The target was the exonuclease domain of human ERI1 exoribonuclease 3. Its binding site combined helix, strand and loop residues into a largely hydrophobic surface with several lysines, and was engaged by a two-helix minibinder of 63 residues.

Target sequence: FLVLDFEATCDKPQIHPQEIIEFPILKLNGRTMEIESTFHMYVQPVVHPQLTPFCTELTGIIQAMVDGQPSLQQVLERVDEWMAKEGLLDPNVKSIFVTCGDWDLKVMLPGQCQYLGLPVADYFKQWINLKKAYSFAMGCWPKNGLLDMNKGLSLQHIGRPHSGIDDCKNIANIM

Starting binder sequence: SNPSGSEAAEFAASLRAMGEIYGEAKRMLDRAVAGKRVTRRERLRIFMQITADLMDEETKAGE

Backbone model:
Amino acid sequence: FLVLDFEATCDKPQIHPQEIIEFPILKLNGRTMEIESTFHMYVQPVVHPQLTPFCTELTGIIQAMVDGQPSLQQVLERVDEWMAKEGLLDPNVKSIFVTCGDWDLKVMLPGQCQYLGLPVADYFKQWINLKKAYSFAMGCWPKNGLLDMNKGLSLQHIGRPHSGIDDCKNIANIM
Amino acid sequence: SNPSGSEAAEFAASLRAMGEIYGEAKRMLDRAVAGKRVTRRERLRIFMQITADLMDEETKAGE
Repeated sequence: FLVLDFEATCDKPQIHPQEIIEFPILKLNGRTMEIESTFHMYVQPVVHPQLTPFCTELTGIIQAMVDGQPSLQQVLERVDEWMAKEGLLDPNVKSIFVTCGDWDLKVMLPGQCQYLGLPVADYFKQWINLKKAYSFAMGCWPKNGLLDMNKGLSLQHIGRPHSGIDDCKNIANIM
Repeated sequence: SNPSGSEAAEFAASLRAMGEIYGEAKRMLDRAVAGKRVTRRERLRIFMQITADLMDEETKAGE
């Protein structure tokens, strides 16, 4: 399993386009659910290069963390290299992304890639929505996402809410 | 943000396909745990593994 949870530029009212600023992926062993490898990079936004105060307050990502970081195109190239290094591009190796919701891989990544004229890699086109999986397995909808899933499974919350890497750790702990 | 018209059509088709996979995974889960005492976390793990297997079969069938 490949646990992913983007953070992106945001505001109230919402800015357009939104841009990915944190790109975390945890590789989990499909049998043990132990974390075997981590990909984690920040991404420099280009259309709205200055983070809003709202975005920083929500995500904990400050301007210095994204300034001078690679573009989304360069980060996607490094993800593909990491996928290859981890043996995940072998067609005999079974892997699937897991996200908390559909936004990350259905809306955010495809939308930004379309804006930039970038292809979306085939491995990003299939994922398990953990909220839906939880709902089908448990018989109730986790209205508050990770908070409700942790509570329903008697798990402690890990780290900072709306940190991409910490949210990935909570997703991994639920599994 | 809302998807564009052509992206909305692809989005709708993807949601429908996943809905069918989750539905089948739920039926398989219920058969697998029938008459057994399974924790809530183990139910979720079994469901995740079934769903992943079904998605892998769908990908291979689409090739």

Initially, binder helix 1 lay against target K106 and the stretch from N129 to A137, while helix 2 covered nonpolar target residues including F1, I96, I128 and A133. All structures and effects on binding were computed, and none was measured. Each mutant was compared with the parent sequence, meaning the best design at that point.

## Mutant 1: S1H

Predicted binding was unchanged by S1H, and the mutation was not kept. Neither serine nor histidine made a lasting target contact from the binder's N-terminal loop.

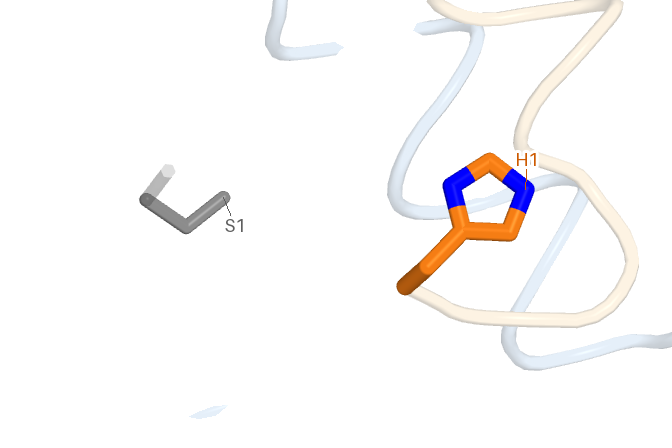
S1H, with the old binder superimposed on the new pose, the old side chain gray and the new one orange; target residues, blue in close-ups, were too distant to be drawn. Each close-up shows one of several predicted models, with close polar atoms joined by dashes; the text goes by what most predictions agree on, which may be fewer bonds.

## Mutant 2: R40P

R40P was predicted to be tolerated but was not adopted. In helix 2, the arginine had rested against target M138 and hydrogen-bonded to the backbone of target G152. Proline kept only the M138 contact, suggesting that the hydrogen bond contributed little.

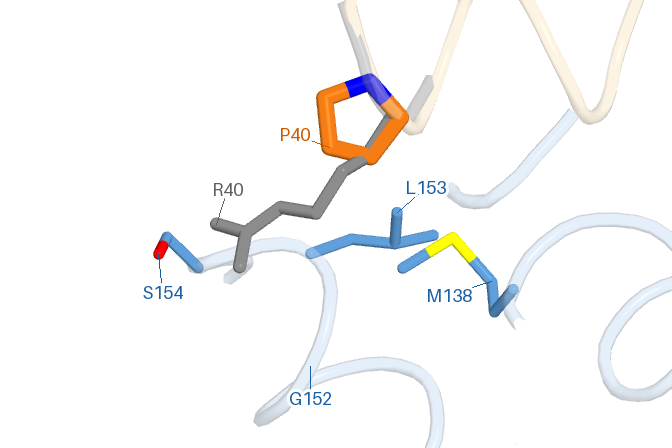
R40P beside target M138, G152, L153 and S154.

## Mutant 3: Y22S

Y22S reduced predicted binding and was rejected. The helix 1 tyrosine had lain against target K132 and F136 while hydrogen-bonding to the backbone of target N129. The mutant could not be placed reliably on the target, probably because serine is too short to replace either the ring or its distal hydroxyl.

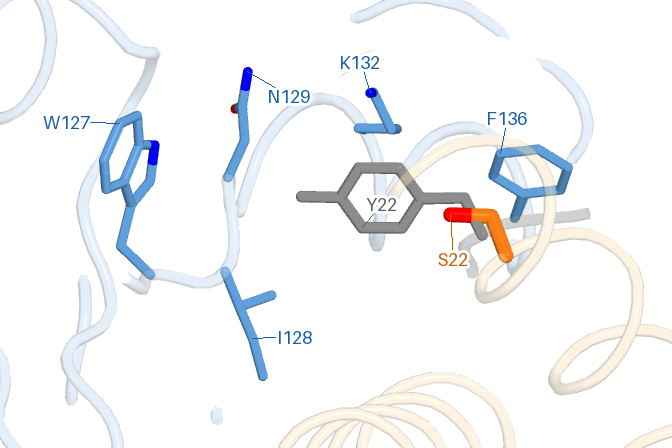
Y22S with target W127, I128, N129, K132 and F136.

## Mutant 4: R40V

With R40V, predicted binding was essentially unchanged, and the parent sequence was retained. Valine gave up the hydrogen bond to target G152 and packed against target A137 and M138. As with proline, a compact nonpolar side chain appeared sufficient here.

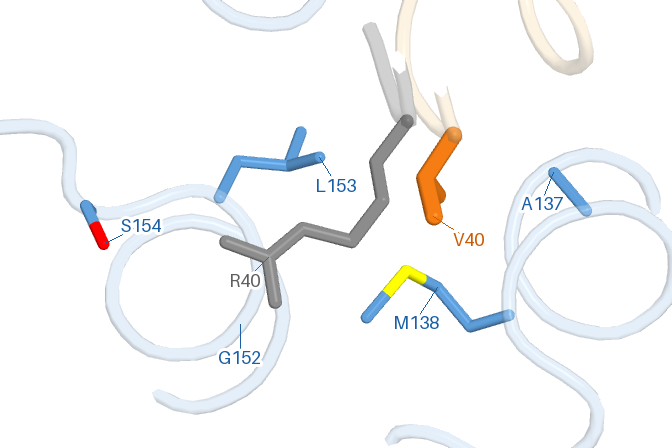
R40V near target A137, M138, G152, L153 and S154.

## Mutant 5: G19D+G62R

G19D+G62R improved predicted binding and became the parent sequence. Neither glycine had engaged the target consistently. Binder D19, in helix 1, formed a salt bridge with target K132, whereas binder R62, at the end of helix 2, only grazed target Q126. Binder F11 and L15 also gained contact with target W127, and binder M18 with target Q126. The charge pair was a plausible contributor, and replacing flexible glycines may have steadied the helices, but neither mutation was tested alone.

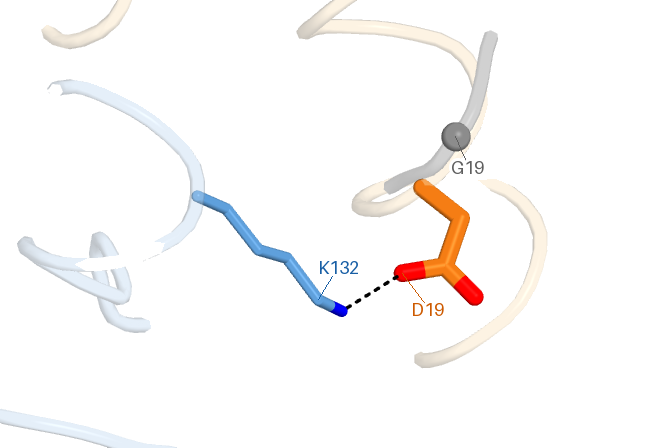
G19D and target K132.

## Mutant 6: F11W+M55R+D56E

The combination F11W+M55R+D56E was predicted to be damaging and was discarded. In helix 1, W11 kept contact with target W127 but exchanged target K106 for P110, V120, K125 and a hydrogen bond to the L105 backbone. In helix 2, R55 stayed on target I96 and hydrogen-bonded to Q126 but left W127 and I128, while binder E56 added a salt bridge to target K94. Placing a charge on the nonpolar patch beneath position 55 may have outweighed these gains, although the individual effects were not separated.

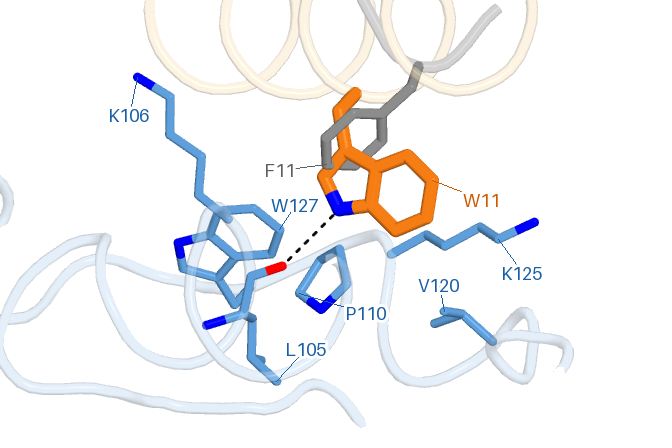
F11W among target L105, K106, P110, V120, K125 and W127.

## Mutant 7: S14L+M48L+E63Q

Predicted binding improved with S14L+M48L+E63Q, and all three mutations were carried forward. In helix 1, S14 had only brushed target K125 and Q126, whereas leucine packed against K125. In helix 2, L48 retained the methionine's contacts with target I128 and M175 but lost F1, V98 and L130. The binder's terminal residue 63 made no stable contact in either form. Better packing and helix propensity at position 14 could explain the gain, but no single mutation could be credited.

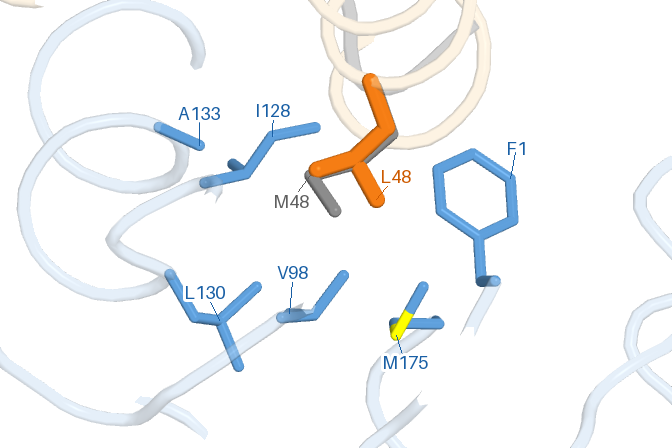
M48L with target F1, V98, I128, L130, A133 and M175.

## Mutant 8: T59R

T59R was predicted to be advantageous and entered the parent sequence. Late in helix 2, the threonine's hydrogen bond to target Q126 gave way to glancing arginine contacts with target P91 and Q126. Binder M55 gained packing against target Q126, and binder F11 lost it against target K125. These small shifts did not clearly explain the improvement.

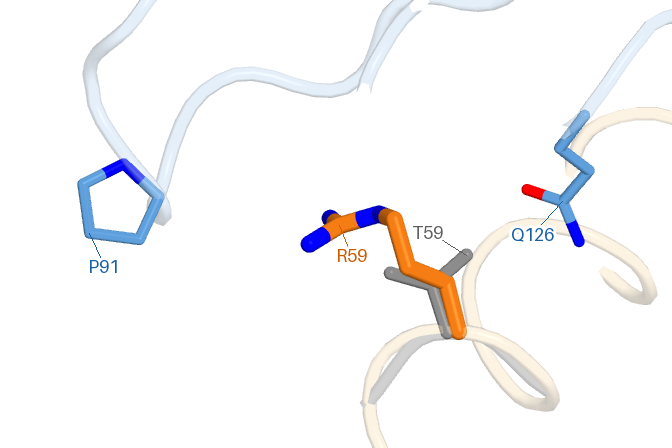
T59R beside target P91 and Q126.

## Mutant 9: F11W+M55F

F11W+M55F lowered predicted binding and was not kept. Binder W11 added target K125 to the existing contacts with K106 and W127. Binder F55 still met target I96, Q126 and I128 but lost W127 and the backbone hydrogen bond with Q126. Either bulkier ring may have fitted poorly, and the double mutant could not distinguish them.

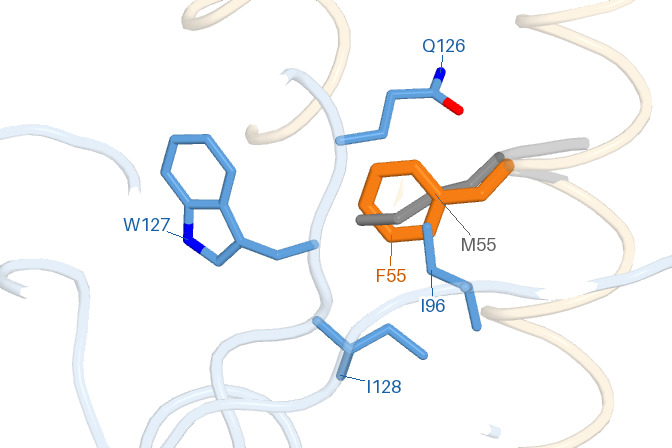
M55F with target I96, Q126, W127 and I128.

## Mutant 10: M55L

On its own, M55L was predicted to be damaging, so methionine stayed. Leucine preserved the contact with target I96 and the backbone hydrogen bond with Q126, but no longer packed against target Q126, W127 or I128. A flexible, unbranched and uncharged side chain may follow this strand surface best, an inference consistent with the mutants containing M55R and M55F.

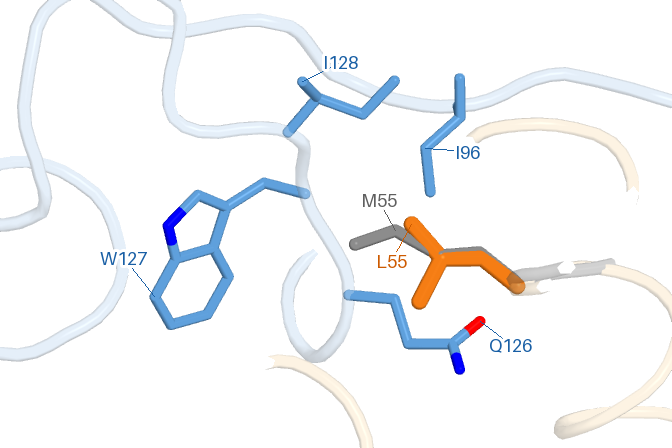
M55L with target I96, Q126, W127 and I128.

## Mutant 11: F11Y+F47Y

Predicted binding was reduced by F11Y+F47Y, and both phenylalanines were retained. Binder Y11 only skimmed target L105, K106 and W127, whereas phenylalanine had packed against the latter two. Binder Y47, in helix 2, still covered target A133, F136 and A137. Neither hydroxyl gained a hydrogen bond to the target, so the cost of shielding a polar group from water may have gone unpaid at either site.

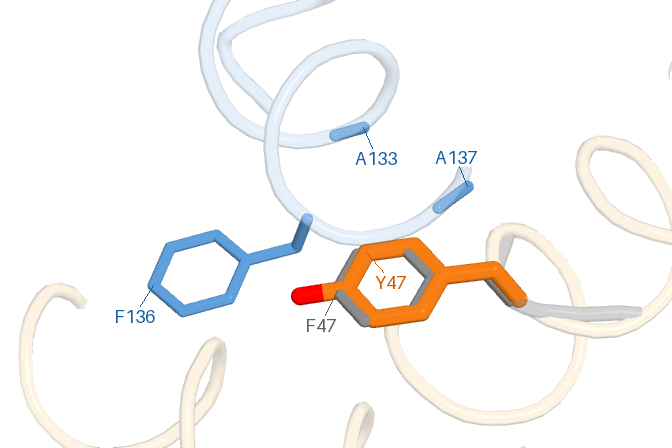
F47Y against target A133, F136 and A137.

## Mutant 12: L44Y

L44Y was predicted to be damaging and was set aside. The helix 2 leucine had sat against target A133 and Y134. Tyrosine additionally reached target L130, M138, L153 and I174 and hydrogen-bonded to the L130 backbone, while binder M55 lost contact with target W127. The broader contacts did not account for the result, although the large ring may have crowded the site.

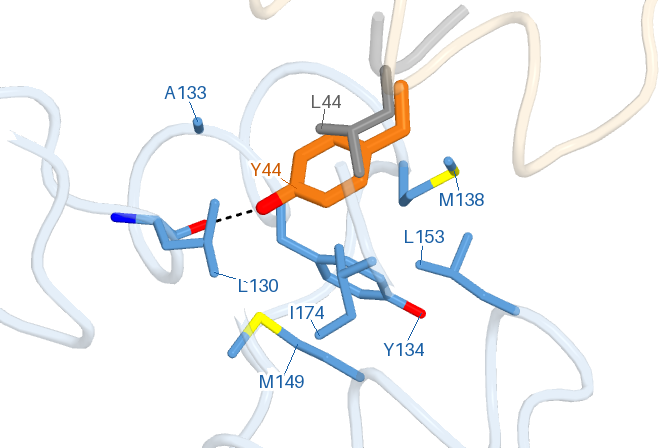
L44Y among target L130, A133, Y134, M138, M149, L153 and I174.

## Mutant 13: S1L+L14F

S1L+L14F slightly reduced predicted binding and was not adopted. The binder's previously free first residue now touched target Y115, and binder residue 14 shifted from target K125 to Q126 and W127. Binder F11, L15 and M18 lost contacts with target K106, W127 and Q126, respectively. The new ring may have displaced its helix 1 neighbors, though an effect of S1L was not excluded.

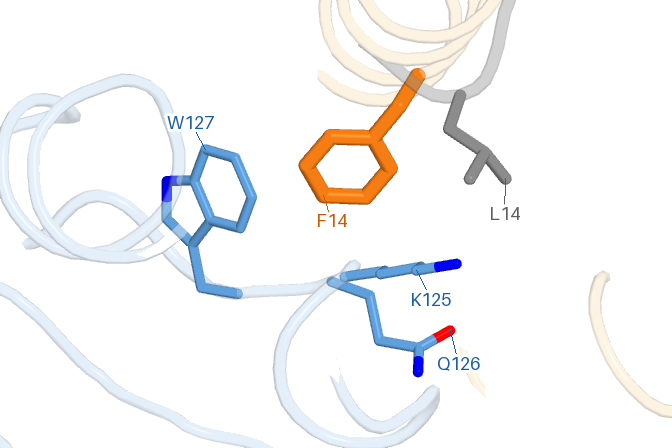
L14F beside target K125, Q126 and W127.

## Mutant 14: R40P

In the updated parent sequence, R40P again left predicted binding unchanged, and arginine was kept. Proline maintained the packing against target M138 without the hydrogen bond to target G152, supporting the view that this bond was dispensable.

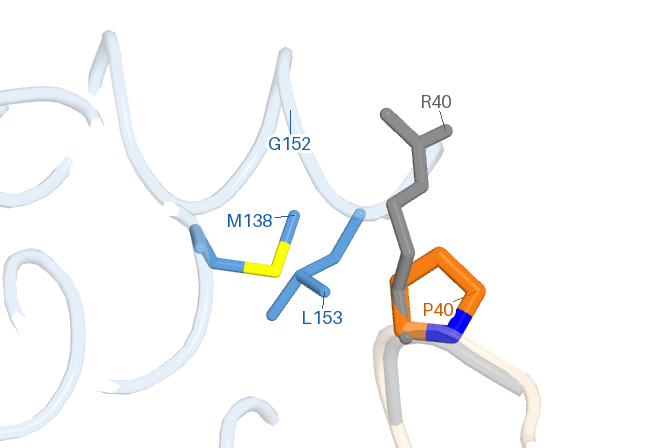
R40P near target M138, G152 and L153.

## Mutant 15: E58L

Predicted binding was improved by E58L, which joined the parent sequence. The helix 2 glutamate had made only marginal contact with target Q126, whereas leucine packed against it, plausibly by covering the glutamine's aliphatic portion. Binder L14 also reached target Q126, and binder R59 hydrogen-bonded to the backbone of target P91, although binder M55 lost packing against target Q126 and W127.

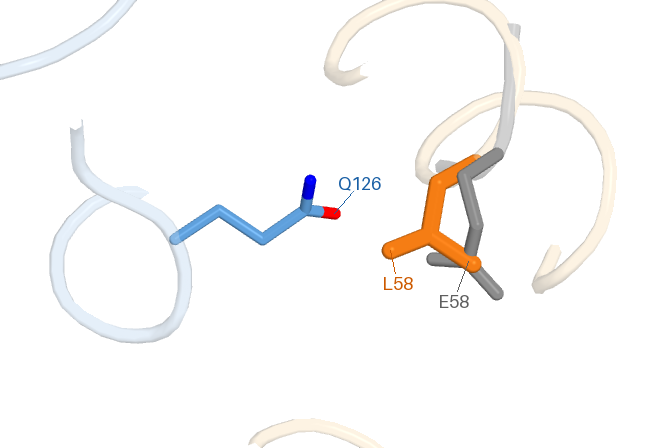
E58L and target Q126.

## Mutant 16: R43V+A52Y

R43V+A52Y reduced predicted binding and was rejected. In helix 2, V43 still touched target A137 but could not supply the arginine's hydrogen bond to its backbone. Binder A52 had contacted only target F1, whereas tyrosine extended to target K94, S95 and I96 and hydrogen-bonded to the K94 backbone. Either the lost arginine bond or excess bulk at position 52 could have been responsible.

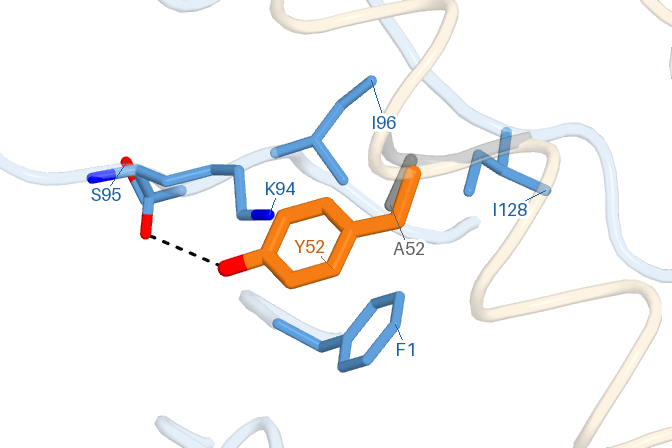
A52Y with target F1, K94, S95, I96 and I128.

## Best design and target preferences

The best design was mutant 15, which carried S14L+G19D+M48L+E58L+T59R+G62R+E63Q. Its predicted binding was greatly improved over the start, and its interface was modelled with confidence.

Final binder sequence: SNPSGSEAAEFAALLRAMDEIYGEAKRMLDRAVAGKRVTRRERLRIFLQITADLMDELRKARQ

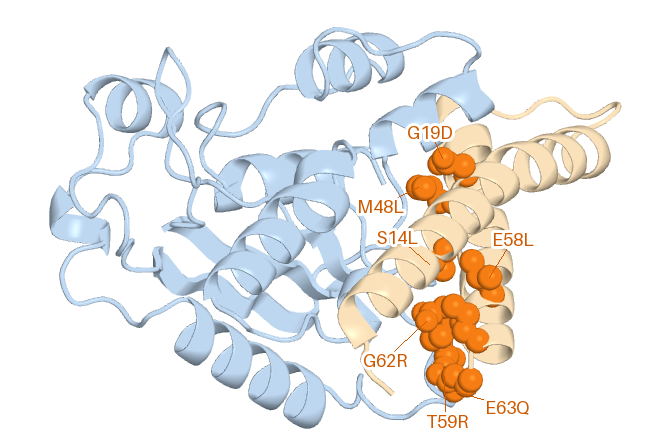
The final complex, with the target pale blue, the binder pale orange and side chains that differ from the start shown as orange spheres.

The predictions favored a closely fitted hydrophobic face on both binder helices. On helix 1, F11, L14, L15 and M18 covered target K125 to W127, and binder Y22 supplied a ring against target K132 and F136 and a hydrogen bond to N129. On helix 2, L44 and F47 met the target helix around A133, while flexible M55 lay on target I96 and nonpolar L58 on target Q126. Complementary charges accompanied this face, pairing binder D19, D53 and R62 with target K132, K94 and D122, respectively, although their separate contributions were untested. Arginine was preferred to threonine at binder position 59, whereas positions 1 and 40 tolerated the single mutations tried.

The predictions disfavored shortening binder Y22 to serine, enlarging L44 to tyrosine and replacing M55 with leucine. With less certainty, because the mutations came in groups, they also argued against larger or more polar rings at positions 11 and 47, aromatics at 14, 52 and 55, a charge at 55 and the loss of R43. Overall, they favored side chains matched to the local size and polarity of the site over those that simply touched more of the target.